# Single-residue swaps in a nanobody against a Clostridium glycosyltransferase

The starting design was a 126-residue nanobody (VHH) modelled against a helix, a loop and a strand of a family 2 glycosyltransferase from Clostridium. The target sequence may represent just one domain of that protein.

Target: LYMEKLVSIAIVNWNGEKYLYKCIKSLLNQNYKNIEIIVIDNDSTDNSVKIIEENFLDSIKLFRNKNTGYAD

Starting design: DVQLVESGGGLVQAGGSLRVSCAASGRTISRYTIGWFRQAPGKEREFVAAINGYDGSTYYADSVKGRFTISRDSAKNTVYLQMNSLKPEDTAVYYCAAIVGYIDPEPIGVGDANYWGQGTQVTVSS

Structures and outcomes alike were computed, so every statement about binding is a prediction rather than a measurement. Residues are numbered sequentially along each chain, not by an antibody scheme.

The binder's CDR3 ran along the target strand, where Y102 formed backbone hydrogen bonds with target L62 and R64. Binder I103 and D112 met target K66, and binder N114 hydrogen-bonded to target R64. From CDR2, Y54 reached target K61 and L62. On the helix, target E53 was surrounded by binder R27, Y32, V100 and Y115, while binder R31 and Y32 lay against L57 in the target loop.

Each trial made one swap in the binder and compared the variant with the working design, the best one up to that point.

## 1. Y102V

Y102, in CDR3, paired its backbone with target L62 and R64 and rested against F63. It seemed from the prediction that the Y102V variant bound more strongly than the starting design, and it became the working design.

Valine kept these contacts. Binder D104 gained a backbone hydrogen bond with target R64, and binder Y115 a hydrogen bond to target K50. Valine's β-branched side chain favors an extended backbone, which may have helped CDR3 pair with the target strand.

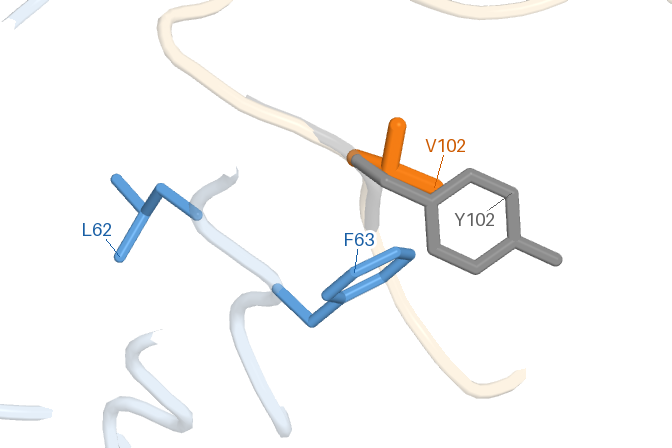
Y102V beside target L62 and F63, with the old side chain in gray, the new one in orange and target residues in blue. Each close-up shows one of several predicted models, with close polar atoms joined by dashes; the text follows the consensus of the predictions, so the two can differ.

## 2. Y54T

Y54, in CDR2, lay against target K61 and F63 and hydrogen-bonded to the backbone of L62. Against the working design, Y54T was predicted to bind far more weakly and was dropped.

Threonine made no lasting contact with the target, probably because it was too short to reach the strand. Binder Y32 also lost its packing against target E53, and a new salt bridge between binder R31 and target D58 did not compensate.

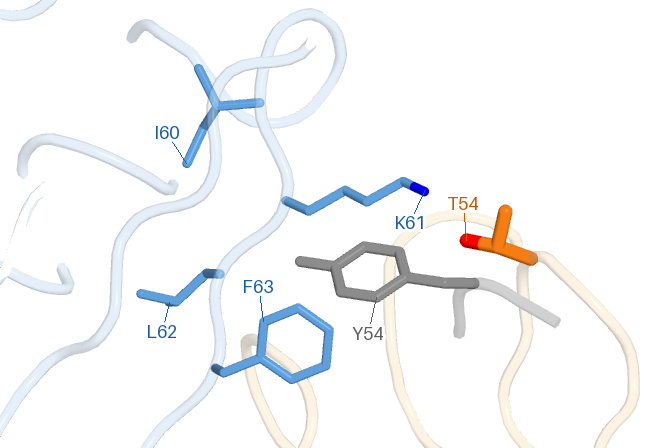
Y54T beside target I60, K61, L62 and F63.

## 3. I103F

I103, in CDR3, leaned on target R64 and K66. The computed call on I103F was no difference, and isoleucine stayed.

Phenylalanine touched the same residues, and the backbone of binder P107 gained a hydrogen bond to target K66. The long aliphatic stems of arginine and lysine apparently accommodated a ring without rewarding it.

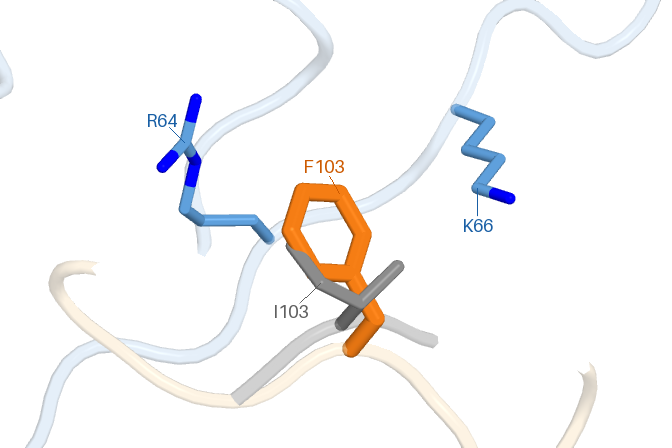
I103F beside target R64 and K66.

## 4. I99V

I99, in CDR3, only grazed target R64. In predicted binding, the advantage went to the I99V variant, which was carried forward.

Valine, shorter by one methyl group, was just as marginal to the interface. The contacts did not explain the gain.

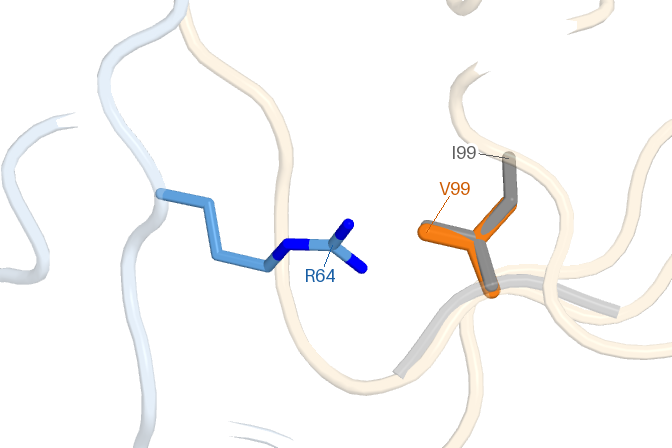
I99V beside target R64.

## 5. V100D

V100, in CDR3, sat against target V49 and E53, and its backbone hydrogen-bonded to R64. The V100D variant appeared in the model to bind far less strongly than the working design and was discarded.

The variant could not be placed reliably on the target, so its contacts were unknown. A carboxylate between hydrophobic V49 and acidic E53 would plausibly suffer both desolvation and charge repulsion.

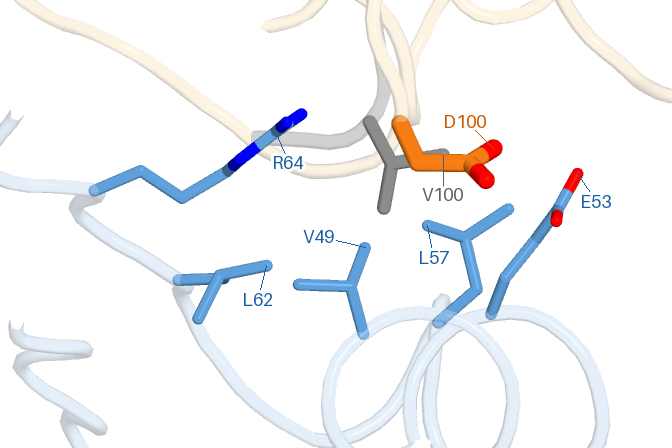
V100D laid onto the earlier design's pose, beside target V49, E53, L57, L62 and R64.

## 6. Y115P

Y115, in CDR3, both hydrogen-bonded to target E53 and rested against it. Compared with the working design, Y115P was far weaker in predicted binding and was not kept.

Proline had no consistent contact with the target. Among other shifts, binder D1 lost a salt bridge with target K50, and binder Y32 lost its packing against target E53. Removing the ring and hydroxyl likely loosened the hold on the helix, and proline may also have distorted the loop.

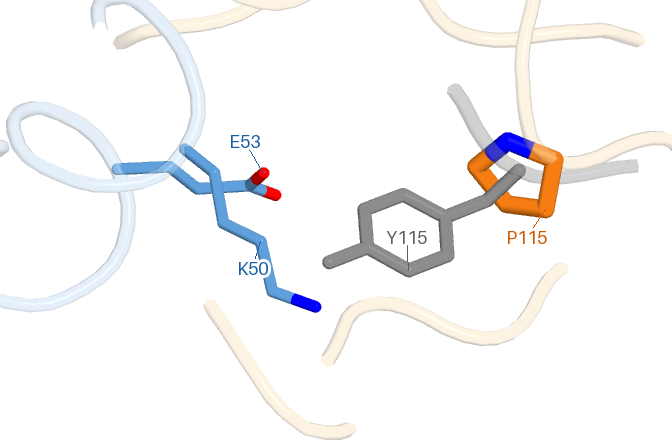
Y115P beside target K50 and E53.

## 7. Y54N

Binder Y54 now covered target K61, L62 and F63, still hydrogen-bonding to the L62 backbone. For Y54N, the computed call was worse, so tyrosine remained.

Asparagine only brushed K61 and F63. Like threonine, it was polar but seemingly lacked the reach to replace tyrosine.

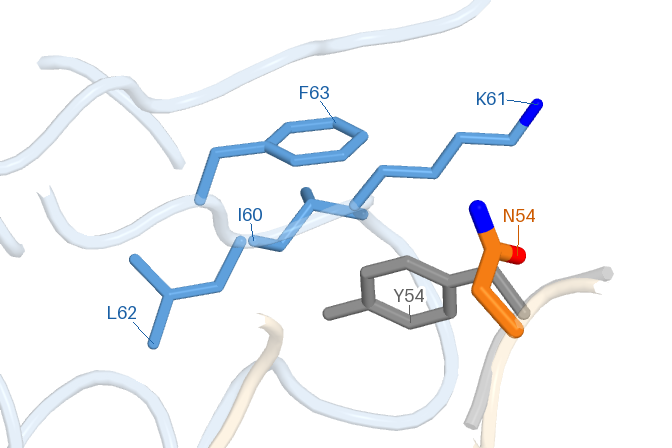
Y54N beside target I60, K61, L62 and F63.

## 8. I103M

Binder I103 still lay against target R64 and K66. Modelled binding gave the advantage to I103M, and the swap joined the working design.

Methionine kept both partners. Binder P105 gained a backbone hydrogen bond to target K66 and lost contact with target N67. A flexible, unbranched side chain may have fitted along R64 and K66 better than either isoleucine or phenylalanine.

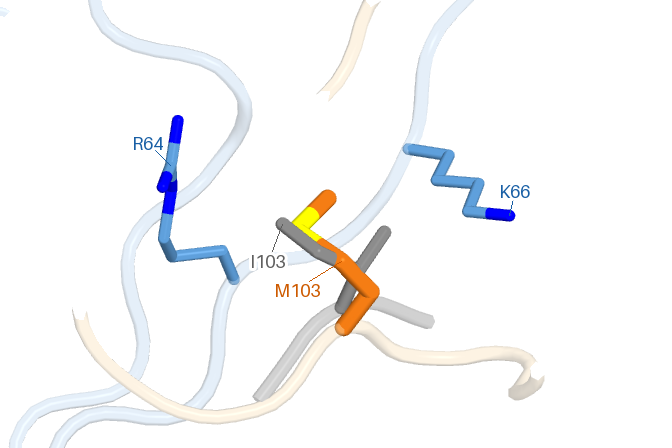
I103M beside target R64 and K66.

## 9. D112N

D112, in CDR3, sat against target K66 and formed a salt bridge with it. The prediction suggested that the D112N variant bound less strongly than the working design, which stayed unchanged.

Asparagine made only glancing contact with R64 and K66. Binder D104 also lost its backbone hydrogen bond with K66, and binder P105 its packing there. Because the swap removed the charge while preserving size, the salt bridge probably helped hold K66 against CDR3.

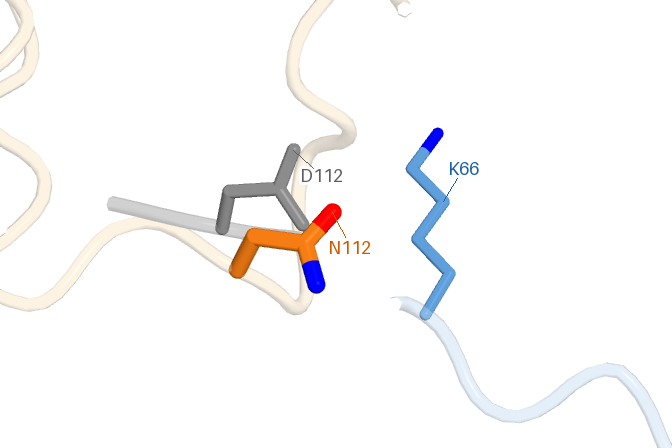
D112N beside target K66.

## 10. V102Y

Binder V102 paired its backbone with target L62 and R64 and touched F63. Relative to the working design, V102Y, which restored the starting residue, was predicted to be weaker, and valine was retained.

Tyrosine kept these contacts and also reached target K61. However, binder D104 lost its backbone hydrogen bond with target R64, and binder Y54 its bond to target L62. This mirrored trial 1 and suggested that the bulkier residue disturbed its neighbors' pairing with the strand.

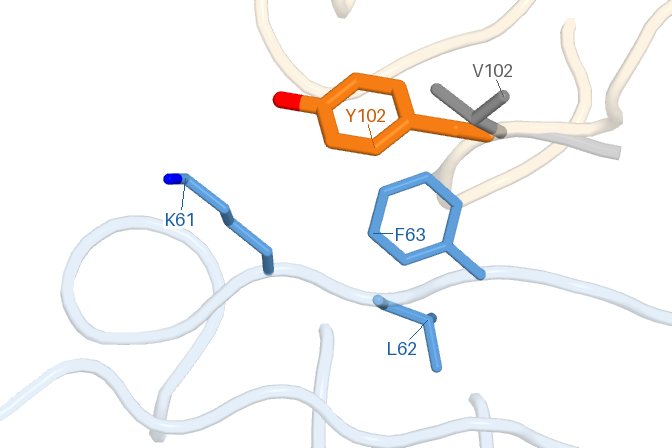
V102Y beside target K61, L62 and F63.

## 11. D112E

Binder D112 held target K66 through close contact and a salt bridge. The call on D112E was worse predicted binding, and aspartate stayed.

Glutamate still touched K66 but formed no salt bridge. Negative charge alone was therefore not enough, and the extra methylene presumably put the carboxylate out of position.

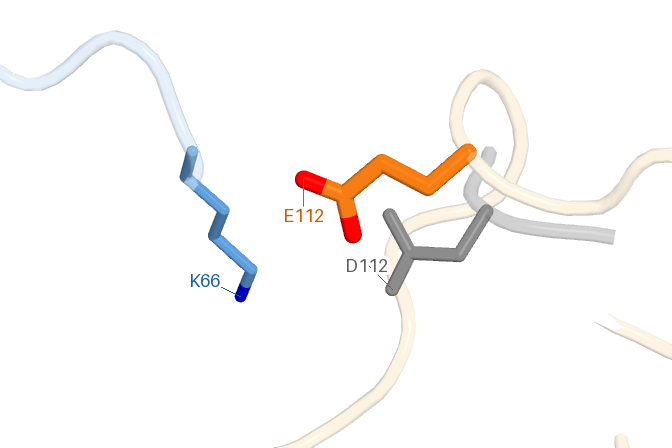
D112E beside target K66.

## 12. Y115K

Binder Y115 lay against target E53 and hydrogen-bonded to it. Between Y115K and the working design, the computed advantage went to the working design, so the swap was dropped.

Although lysine could in principle pair with E53, it settled on no target residue. Binder D1 lost its salt bridge with target K50 and came close to the like-charged E53. Taken with Y115P, this suggested that the site depended on tyrosine's ring and hydroxyl, which a flexible cation could not replace.

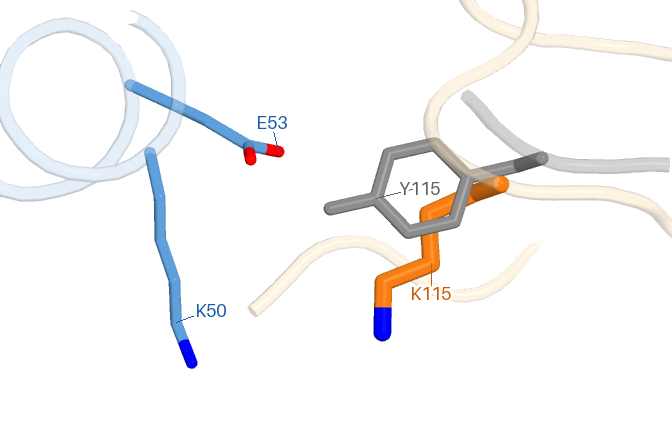
Y115K beside target K50 and E53.

## 13. R31K

R31, in CDR1, rested on target L57 and hydrogen-bonded to the backbones of L57 and I60. In the model, the R31K variant seemed to bind about as strongly as the working design, and arginine was left in place.

Lysine kept the contact with L57 but not the hydrogen bonds. Those bonds apparently added little, consistent with the way R31 shifted among partners in other variants.

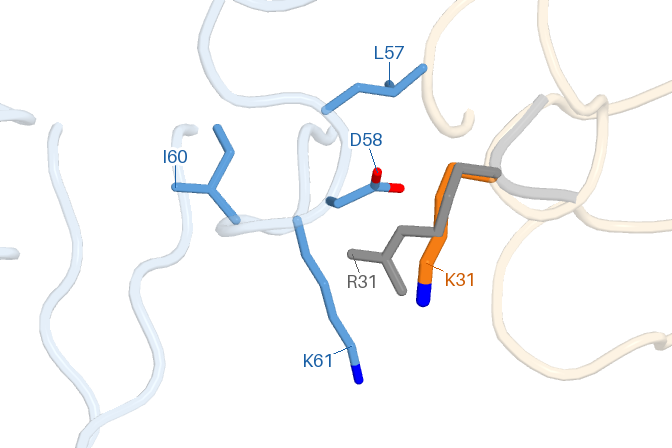
R31K beside target L57, D58, I60 and K61.

## 14. D112W

Binder D112 was salt-bridged to target K66 and nestled against it. Set against the working design, D112W was far weaker in computed binding and was discarded.

Tryptophan spread over target R64, N65 and K66, but the salt bridge was gone. Binder M103 lost contact with K66, and binder P105 and P107 lost their backbone hydrogen bonds to it. The large ring probably crowded out these interactions, which would explain a greater loss than with asparagine or glutamate.

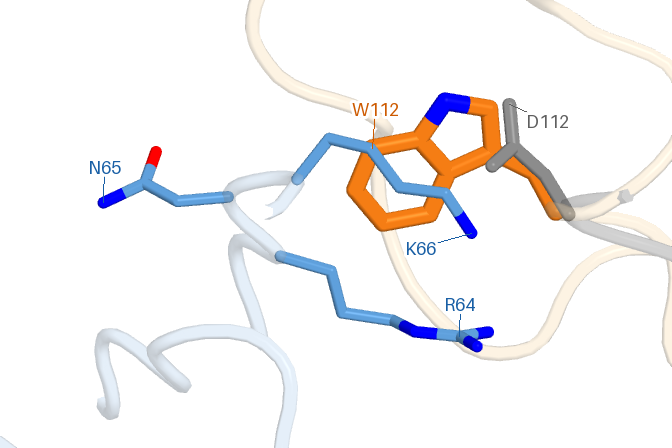
D112W beside target R64, N65 and K66.

## 15. Y54L

Binder Y54 spanned target K61, L62 and F63, with a hydrogen bond to the L62 backbone. For Y54L, the predicted call was far worse, and the working design stood.

Leucine touched only K61. Binder D104 lost its backbone hydrogen bonds with target R64 and K66, and binder R31 its bond to target I60. Hydrophobicity alone did not appear sufficient here, and the disturbance extended along the strand.

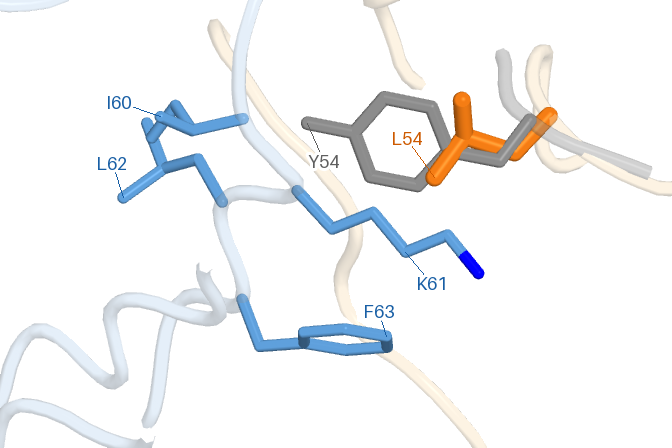
Y54L beside target I60, K61, L62 and F63.

## 16. Y54N

Y54N was tried again, now in a design carrying M103, with tyrosine still covering target K61 to F63 and bonded to the L62 backbone. Predicted binding gave the advantage to the working design, and the swap was not kept.

Asparagine only skimmed F63, and binder P105 lost its backbone hydrogen bond to target K66. Short reach again seemed the likely cause, although the contacts did not clearly explain why asparagine cost less than threonine or leucine.

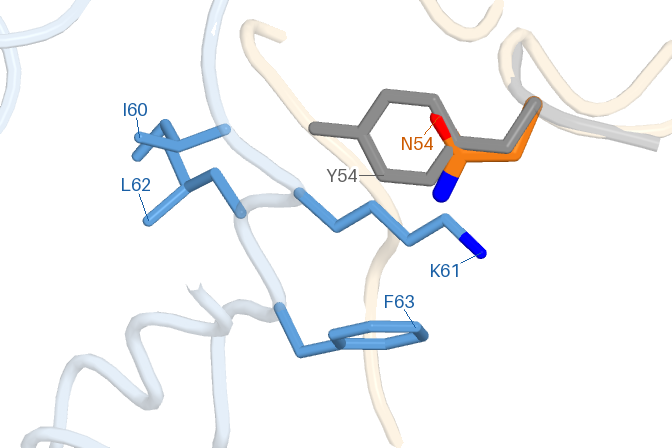
Y54N beside target I60, K61, L62 and F63.

## 17. Y32F

Y32, in CDR1, hydrogen-bonded to target E53 and lay against both E53 and L57. It appeared from the computation that the Y32F variant bound less strongly than the working design, so tyrosine was retained.

Phenylalanine stayed on L57 but lost E53 altogether. Since the swap removed only the hydroxyl, that group's bond to the glutamate was the likely source of the difference.

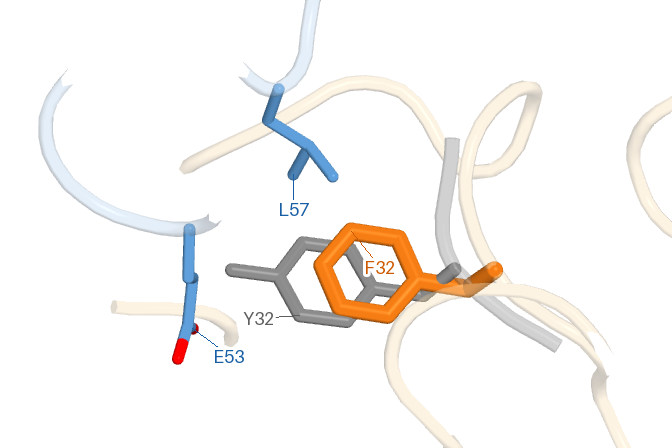
Y32F beside target E53 and L57.

## 18. Y54F

Binder Y54 contacted target K61, L62 and F63 and hydrogen-bonded to the L62 backbone. Against the working design, Y54F was predicted to be weaker and was dropped.

Phenylalanine preserved the packing but could not make the hydrogen bond. Binder R31 moved its backbone-directed bond from target I60 to D58, and binder P105 lost its bond to target K66. Together with the other swaps here, this suggested that both ring and hydroxyl contributed.

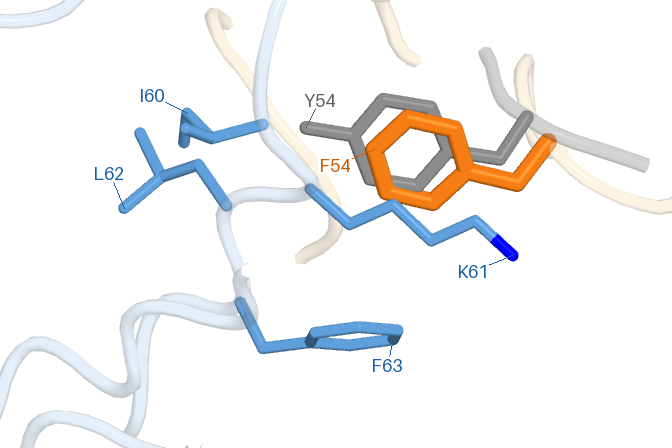
Y54F beside target I60, K61, L62 and F63.

## Final design and what the target favors

The best design overall carried I99V, Y102V and I103M, all in CDR3. It was predicted to bind far better than the starting design, and its interface was modelled with confidence.

Final design: DVQLVESGGGLVQAGGSLRVSCAASGRTISRYTIGWFRQAPGKEREFVAAINGYDGSTYYADSVKGRFTISRDSAKNTVYLQMNSLKPEDTAVYYCAAVVGVMDPEPIGVGDANYWGQGTQVTVSS

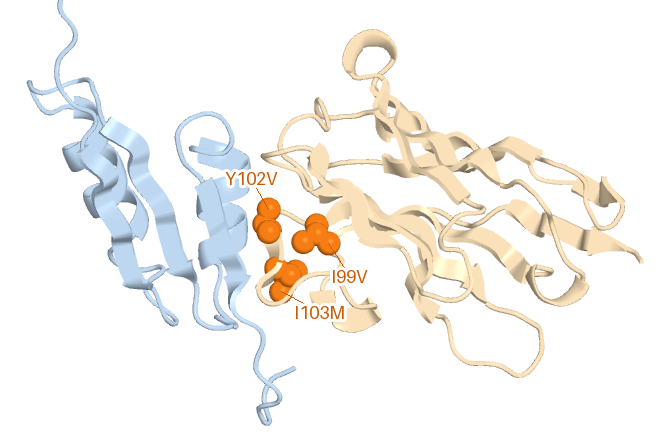
The final complex, with the target in pale blue, the binder in pale orange and the side chains that differ from the start as orange spheres.

Along the target strand, the predictions favored backbone pairing by binder positions 102 and 104. Compact valine suited 102, flexible methionine suited 103 beside target R64 and K66, and valine was preferred at 99 for unclear reasons. Target K66 was best served by aspartate at binder 112, while binder 54 needed tyrosine to cover the strand and bond to target L62.

On the helix, the predictions favored tyrosines at binder 32 and 115, both hydrogen-bonding to target E53, and nonpolar valine at binder 100 against target V49 and E53. Binder 31 accepted either arginine or lysine. The changes to avoid were an acid at 100, a neutral, longer or bulky replacement for D112, and the loss of tyrosine at 32, 54 or 115.